# Mutating a minibinder against CobU

The target is CobU, a cobalamin biosynthesis protein from Bacillota, or possibly one domain of it. The site combines loop backbone, hydrophobic side chains and charged helical surfaces.

Target sequence: MILIFGGAYQGKLEYALSTYKLVEKDVYHCDMESMVINFDKKIIADLEKFVLACVKEGINAKECLEDNLEKLQGKIIIFDDISQGVVPIDKTERAWREMTGRCMTYLGQQADEVIRVFCGIGNKVK

Starting binder: SEREKAIRRLRKLLKVLKKNKNLTRSELEQLMMIGKRVKKSYKNAKKDKLFMKLYKKLMKKVEKRIKKL

Co-folded model of the target and the binder:
């Protein structure tokens, strides 16, 4: 499993597609409504949206990832690091940032490689 | 209440099934697992007729769609 993270609009998906010679049809974009991941795709993008879908319903996103650890093997996981900046006033947004951080820590521990993308440039941090 | 949260979660899972006609096997299995965690976390689940009706409906619908794949 490869974990790619960074701020919004840093070119994370473009970096992954170029680096691993993949195309848009290889990508599943998580959404804020379904609480599921299409593991038939090589790239799982926008994982923070999956986390938000879970948080909105009081479902533990980290537990969902733990339950599917075997399906995560060999995947490229992309998400925004939403833990930066001013702490939100809204309770749901605070829970979202906390849970995304917990998921990121868990996935980082499970990953073979961890890459931070900043301004389109990837740096291997693991 | 814990009851209201548990029922809301099952109704959301059923809504996801309804809105997404082309879910993969893995996505259907994920919905089933979430449903099982909802049931486990709700201590009075087996005594709650409405909850168990929704839970069984969810499991039957997921299993039926998996069989069609």
């Amino acid at each position: 499993m490869i974990l790619i993270f960074g701020g919004a609009y840093q070119g994370k998906l473009e970096y992954a597609l170029s680096t691993y010679k993949l195309v848009e049809k290889d990508v599943y974009h998580c959404d804020m409504e379904s609480m599921v991941i299409n593991f038939d795709k090589k790239i799982i993008a926008d994982l923070e949206k999956f986390v938000l879908a879970c948080v909105k319903e009081g479902i533990n996103a980290k537990e969902c990832l733990e339950d599917n650890l075997e399906k995560l093997q060999g995947k490229i996981i992309i998400f925004d690091d939403i833990s930066q900046g001013v702490v939100p006033i809204d309770k749901t947004e605070r829970a979202w940032r906390e849970m995304t951080g917990r998921c990121m820590t868990y996935l980082g521990q499970q990953a073979d490689e961890v890459i931070r993308v900043f301004c389109g440039i990837g740096n291997k941090v693991k | 209440s814990e009851r209201e949260k548990a029922i809301r979660r099952l109704r959301k899972l059923l809504k996801v099934l309804k809105k997404n006609k082309n879910l993969t096997r893995s996505e259907l299995e994920q919905l089933m697992m979430i449903g099982k965690r909802v049931k486990k976390s709700y201590k009075n689940a087996k005594k709650d007729k409405l909850f168990m009706k929704l839970y069984k409906k969810l499991m039957k619908k997921v299993e039926k769609r998996i069989k069609k794949l």

The binder's first helix meets target E33 to M35 and E57 to I59. Its second meets the target's V36 to F39 loop, I59 and helical residues from E63 to K71. All structures are computed, and binding changes reflect how a prediction model rates each interface, with nothing measured.

Each candidate is made from the parent, the best design so far.

## Q to V at position 30

Binder Q30, in helix 2, rests against target V36, I37 and F39 and hydrogen-bonds to the I37 backbone. What does valine do here?

Result: Predicted binding is greatly reduced, and the binder cannot be placed reliably. Valine's side chain cannot hydrogen-bond, which may explain the loss.

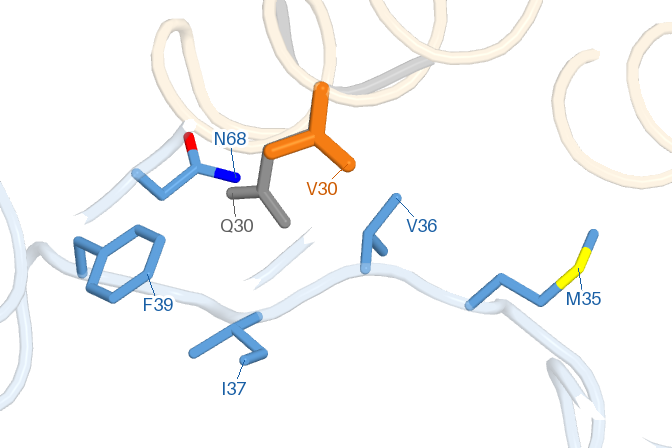
Q30 (gray) to V (orange), overlaid on the parent's pose, with target M35, V36, I37, F39 and N68 (blue). Here and below, any dashes link polar atoms that lie close in one sampled model; the text counts only contacts that most of the models share.

## R to E at position 25, M to Q at position 33

In helix 2, binder R25 has no consistent partner, while M33 touches target D67. How does this pair fare?

Result: Predicted binding is improved, and both mutations carry forward. Binder Q33 hydrogen-bonds to target N68, while E25 remains unengaged. An amide plausibly suits this polar patch, though neither mutation is tested alone.

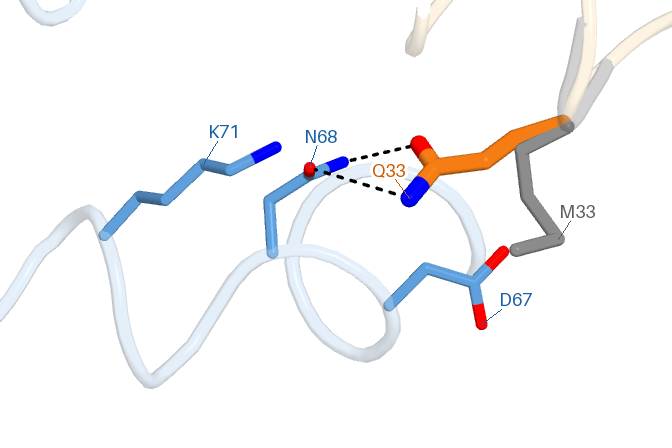
M33 to Q, with target D67, N68 and K71.

## R to L at position 9, K to N at position 12

In helix 1, binder R9 hydrogen-bonds to the target backbone at E57 and G58 and touches I59. Binder K12 engages target E33 through backbone and charge, and touches M35 and E57. What follows from shortening both?

Result: Predicted binding is sharply reduced. L9 touches target E57 and I59, and N12 hydrogen-bonds to E57. The lost backbone bonds are a likely cause, though contacts with target S34 and C64 also disappear.

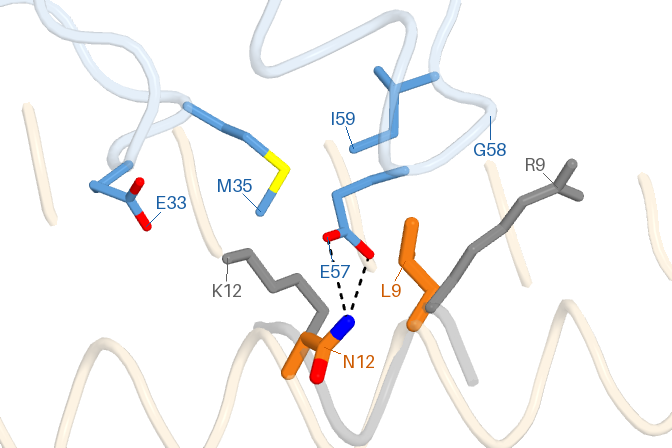
R9 to L and K12 to N, with target E33, M35 and E57 to I59.

## L to I at position 13, E to N at position 27

Binder L13, in helix 1, grazes target M35, and E27, in helix 2, lies along target V36, I37 and N38. Do these mutations matter?

Result: Together they reduce predicted binding. I13 still grazes M35. N27 touches V36 and bonds to the I37 backbone, but leaves N38, and binder Q30 loses its I37 packing. Asparagine may be too short to cover the loop.

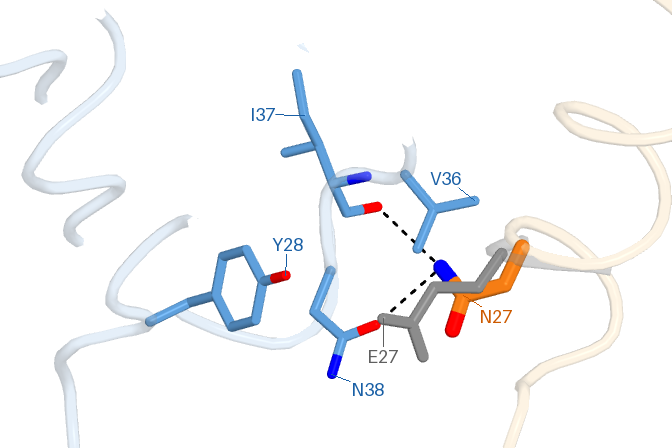
E27 to N, with target Y28 and V36 to N38.

## V to K at position 16, E to D at position 29

Binder V16, in helix 1, touches target S34, and E29, in helix 2, forms a salt bridge with target K71. What do an added charge and a shorter acid bring?

Result: Predicted binding is greatly reduced. K16 hydrogen-bonds to S34 and D29 keeps the bridge, but other binder residues lose packing against target M35 and I37, suggesting a poorer fit along the loop.

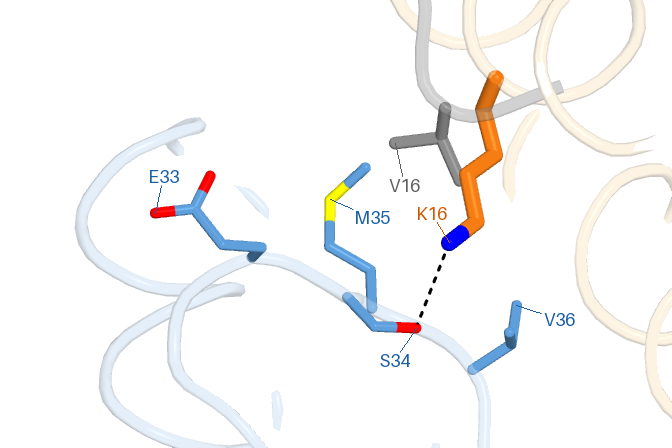
V16 to K, with target E33 to V36.

## E to Q at position 27

Binder E27 spans target V36, I37 and N38. What if it keeps its length but loses its charge?

Result: Predicted binding is improved, and this candidate becomes the parent. Q27 touches the same residues, so contacts do not explain the gain. A neutral amide may be easier than a carboxylate to shield from water.

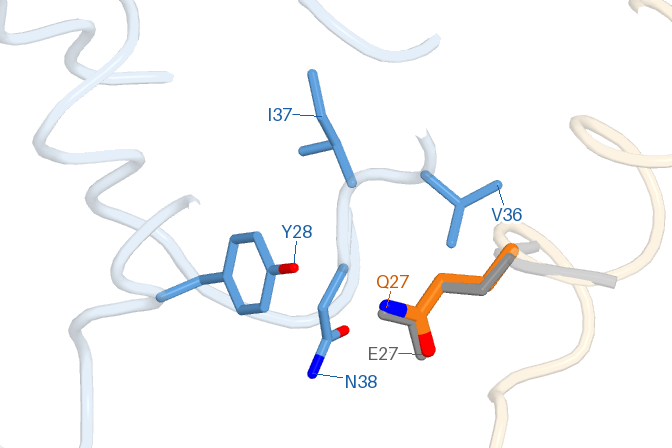
E27 to Q, with target Y28 and V36 to N38.

## S to W at position 26, Q to W at position 30

Binder S26, in helix 2, touches target F39 and K71, while Q30 bonds to the target's I37 backbone. How do tryptophans fare here?

Result: Predicted binding is severely reduced, with no dependable arrangement for the complex. Crowding or the missing Q30 amide could be responsible.

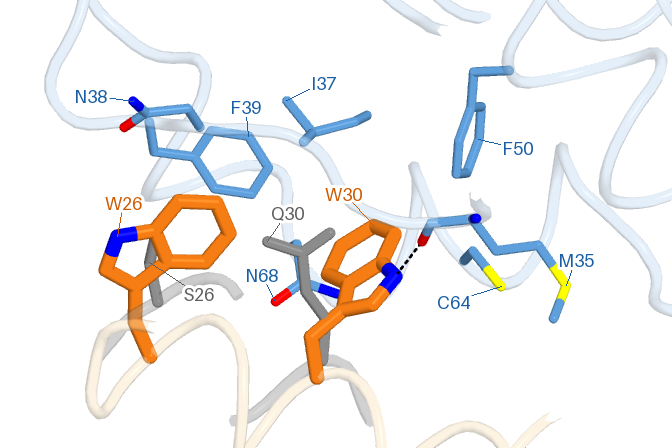
S26 and Q30 to W, with target residues including I37, F39, F50 and C64.

## Q to N at position 30

Binder Q30 reaches the target's I37 backbone with its amide. What happens when the side chain is one carbon shorter?

Result: The mutation greatly reduces predicted binding and leaves the binder's placement uncertain. Since asparagine keeps the amide, reach appears to matter as well as chemistry.

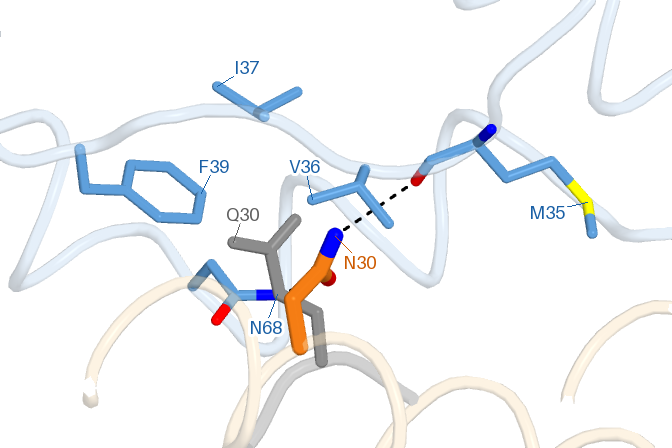
Q30 to N, with target M35 to I37, F39 and N68.

## R to T at position 9, L to M at position 31

Binder R9 bonds to the backbone of target E57 and G58, and L31, in helix 2, rests on target V36. What do threonine and methionine change?

Result: Predicted binding is strongly reduced. T9 bonds to E57 and touches target I59 but loses G58. M31 only brushes V36, while binder L13 settles against target M35. Either mutation could account for the drop.

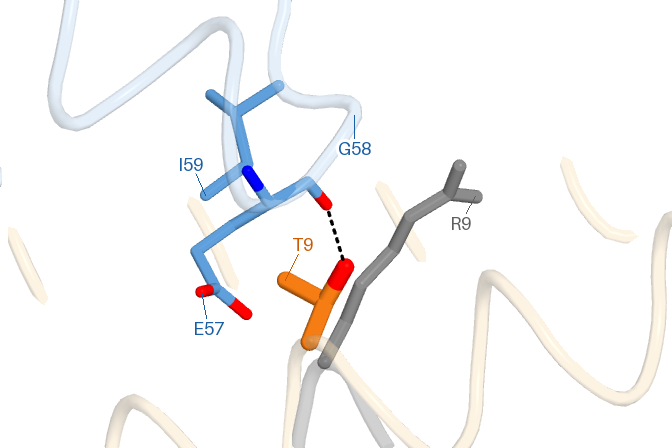
R9 to T, with target E57, G58 and I59.

## E to K at position 63

The binder's own E63, in helix 3, makes no lasting target contact. Does reversing its charge register?

Result: Predicted binding is essentially unchanged, and the parent stays. K63 also finds no partner, which probably explains the tolerance.

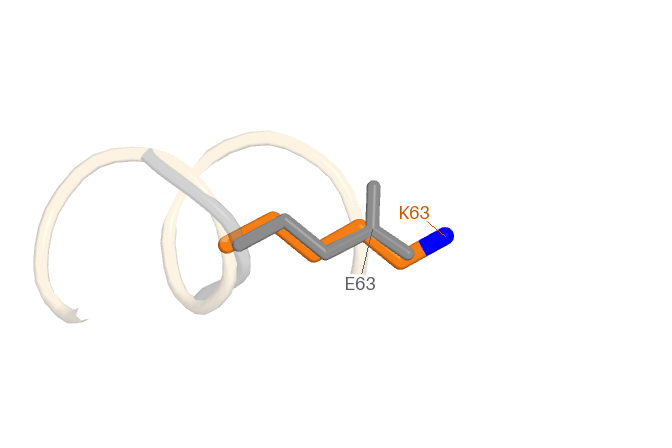
Binder E63 to K, with no target residue close enough to draw.

## I to Q at position 34

Binder I34, in helix 2, sits against target I59 and C64. How does a polar side chain compare?

Result: Predicted binding is reduced. Q34 keeps both contacts and bonds to the target's M35 backbone, and binder S26 gains a bond to the target's F39 backbone. These bonds may not repay the cost of placing an amide on a hydrophobic patch.

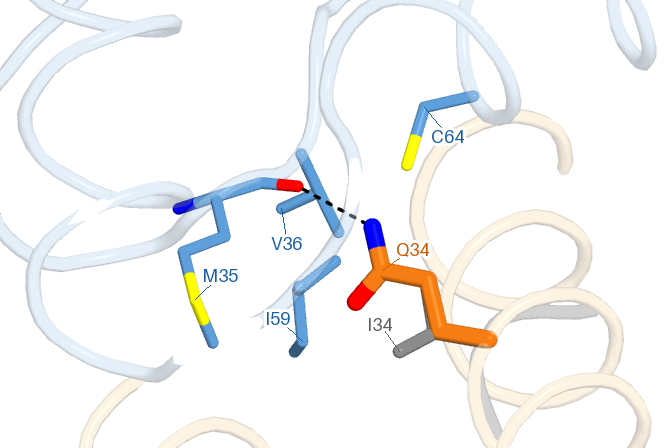
I34 to Q, with target M35, V36, I59 and C64.

## R to H at position 8, Q to I at position 27

Binder R8, in helix 1, skims target E57, while Q27 covers target V36 to N38. Where does this combination lead?

Result: It greatly reduces predicted binding. H8 hydrogen-bonds to E57, but I27 touches only V36. Binder K12 leaves target E33 and M35 for a salt bridge with E57, and binder V16 leaves target S34. Thinner loop coverage is a plausible cause.

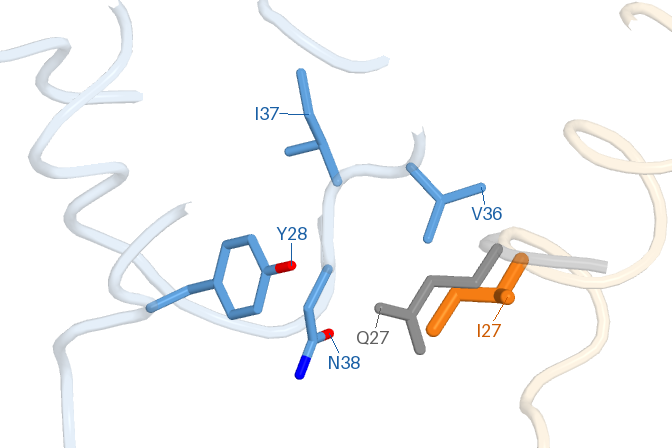
Q27 to I, with target Y28 and V36 to N38.

## L to A at position 31

Binder L31 leans on target V36. What comes of trimming it to a methyl group?

Result: Predicted binding is about unchanged, so leucine stays. A31 scarcely reaches V36, but binder Q27 gains a bond to that residue's backbone, and binder R9 touches target I59. Leucine's packing seems dispensable, or these gains offset it.

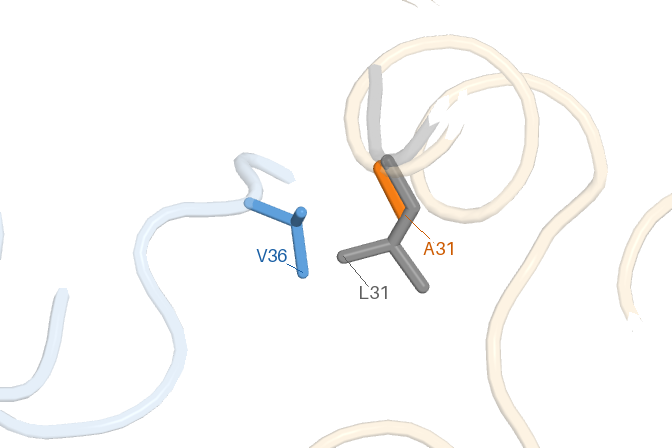
L31 to A, with target V36.

## T to P at position 24

Binder T24, in the loop before helix 2, lightly touches target N38 and D40. What is the effect of a rigid proline?

Result: Predicted binding is sharply reduced. P24 keeps those light contacts and binder R9 gains target I59, so contacts offer no explanation. Threonine may cap the start of helix 2, which proline's side chain cannot do.

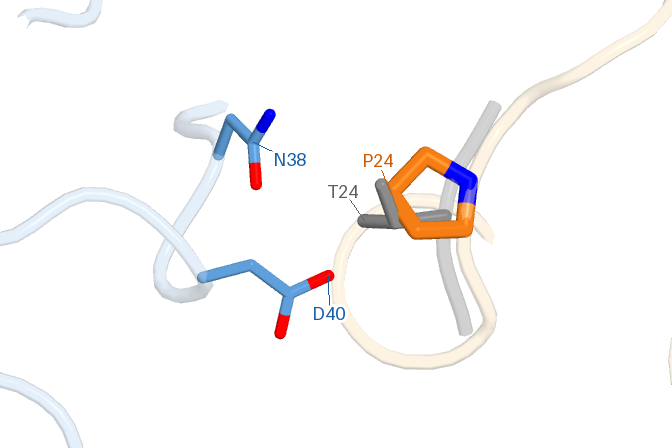
T24 to P, with target N38 and D40.

## L to F at position 31

Binder L31 contacts target V36. How does an aromatic ring serve there?

Result: Predicted binding is greatly reduced. F31 still touches V36, but binder K12 trades target E33 and M35 for a salt bridge with E57. The ring may shift how helix 1 meets the loop.

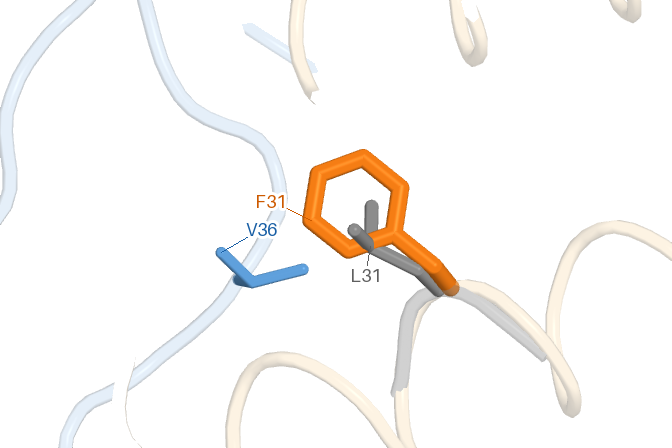
L31 to F, with target V36.

## Q to F at position 30

Binder Q30 combines packing on target V36, I37 and F39 with a backbone bond. What does phenylalanine offer?

Result: Predicted binding is heavily reduced. F30 keeps that packing and reaches target F50, C64 and N68, but the I37 bond is gone. Binder S26 swaps target K71 for D40, and binder I34 loses C64. Broader packing apparently cannot replace the bond.

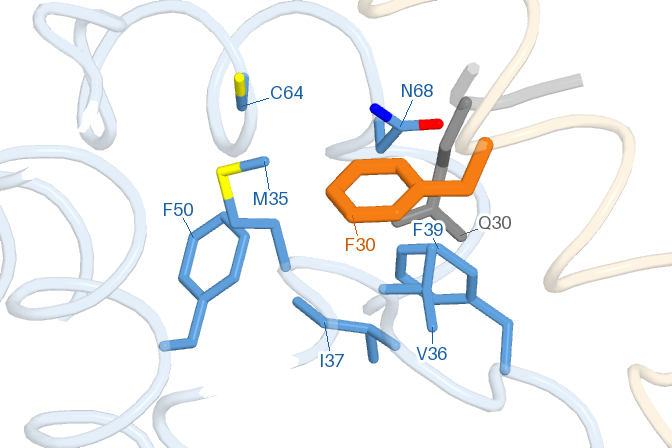
Q30 to F, with target residues including I37, F39, F50, C64 and N68.

## L to W at position 31

Binder L31 lies against target V36. How does tryptophan compare?

Result: This mutation greatly reduces predicted binding. W31 keeps V36, but binder K12 again abandons target E33 and M35 for an E57 salt bridge, and binder V16 loses target S34. As with phenylalanine, bulk seems to disturb helix 1.

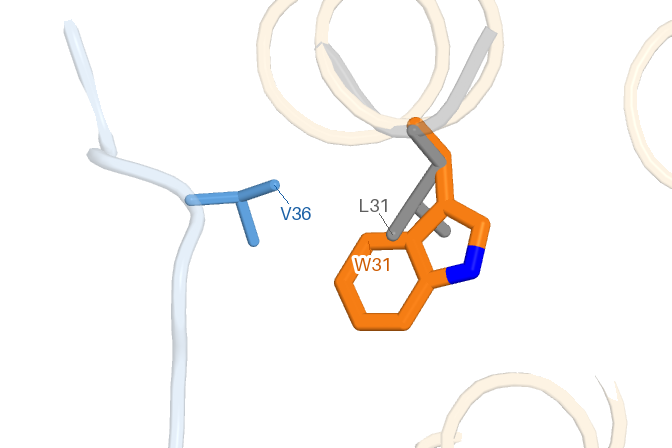
L31 to W, with target V36.

## What the predictions favor

The best design carries R to E at position 25, E to Q at position 27 and M to Q at position 33. Its predicted binding is greatly improved over the start, and its interface is modelled with confidence.

Final binder: SEREKAIRRLRKLLKVLKKNKNLTESQLEQLMQIGKRVKKSYKNAKKDKLFMKLYKKLMKKVEKRIKKL

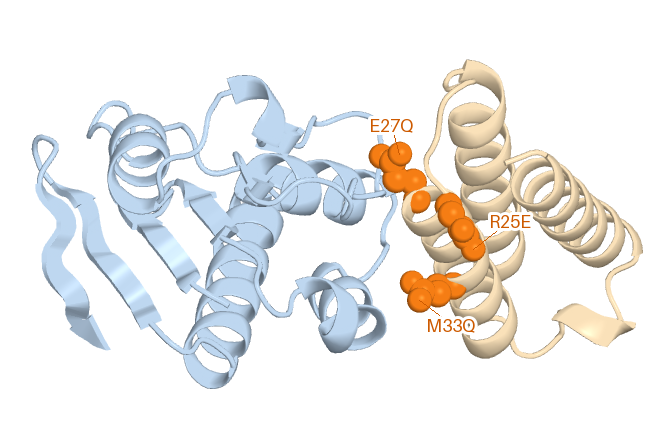
The final complex, with the target pale blue, the binder pale orange and mutated side chains as orange spheres.

The predictions favor binder glutamines along the target's V36 to F39 loop. Q30 bonds to the I37 backbone and outperforms every replacement tried, while Q27 supplies length without charge. They also favor hydrophobic I34 against target I59 and C64, leucine or alanine at binder position 31, and threonine over proline at 24.

Support for binder R9, K12, V16, E29 and Q33 comes from paired mutations and is less certain. It points to long basic side chains at 9 and 12 that reach target backbone, valine beside target S34, glutamate facing target K71 and an amide facing target N68. Binder R37 forms salt bridges with target E63 and D67 but is untested.

For predicted binding, avoid aromatic rings at binder positions 30 and 31, and be wary of new hydrogen bonds that come at the expense of existing loop contacts.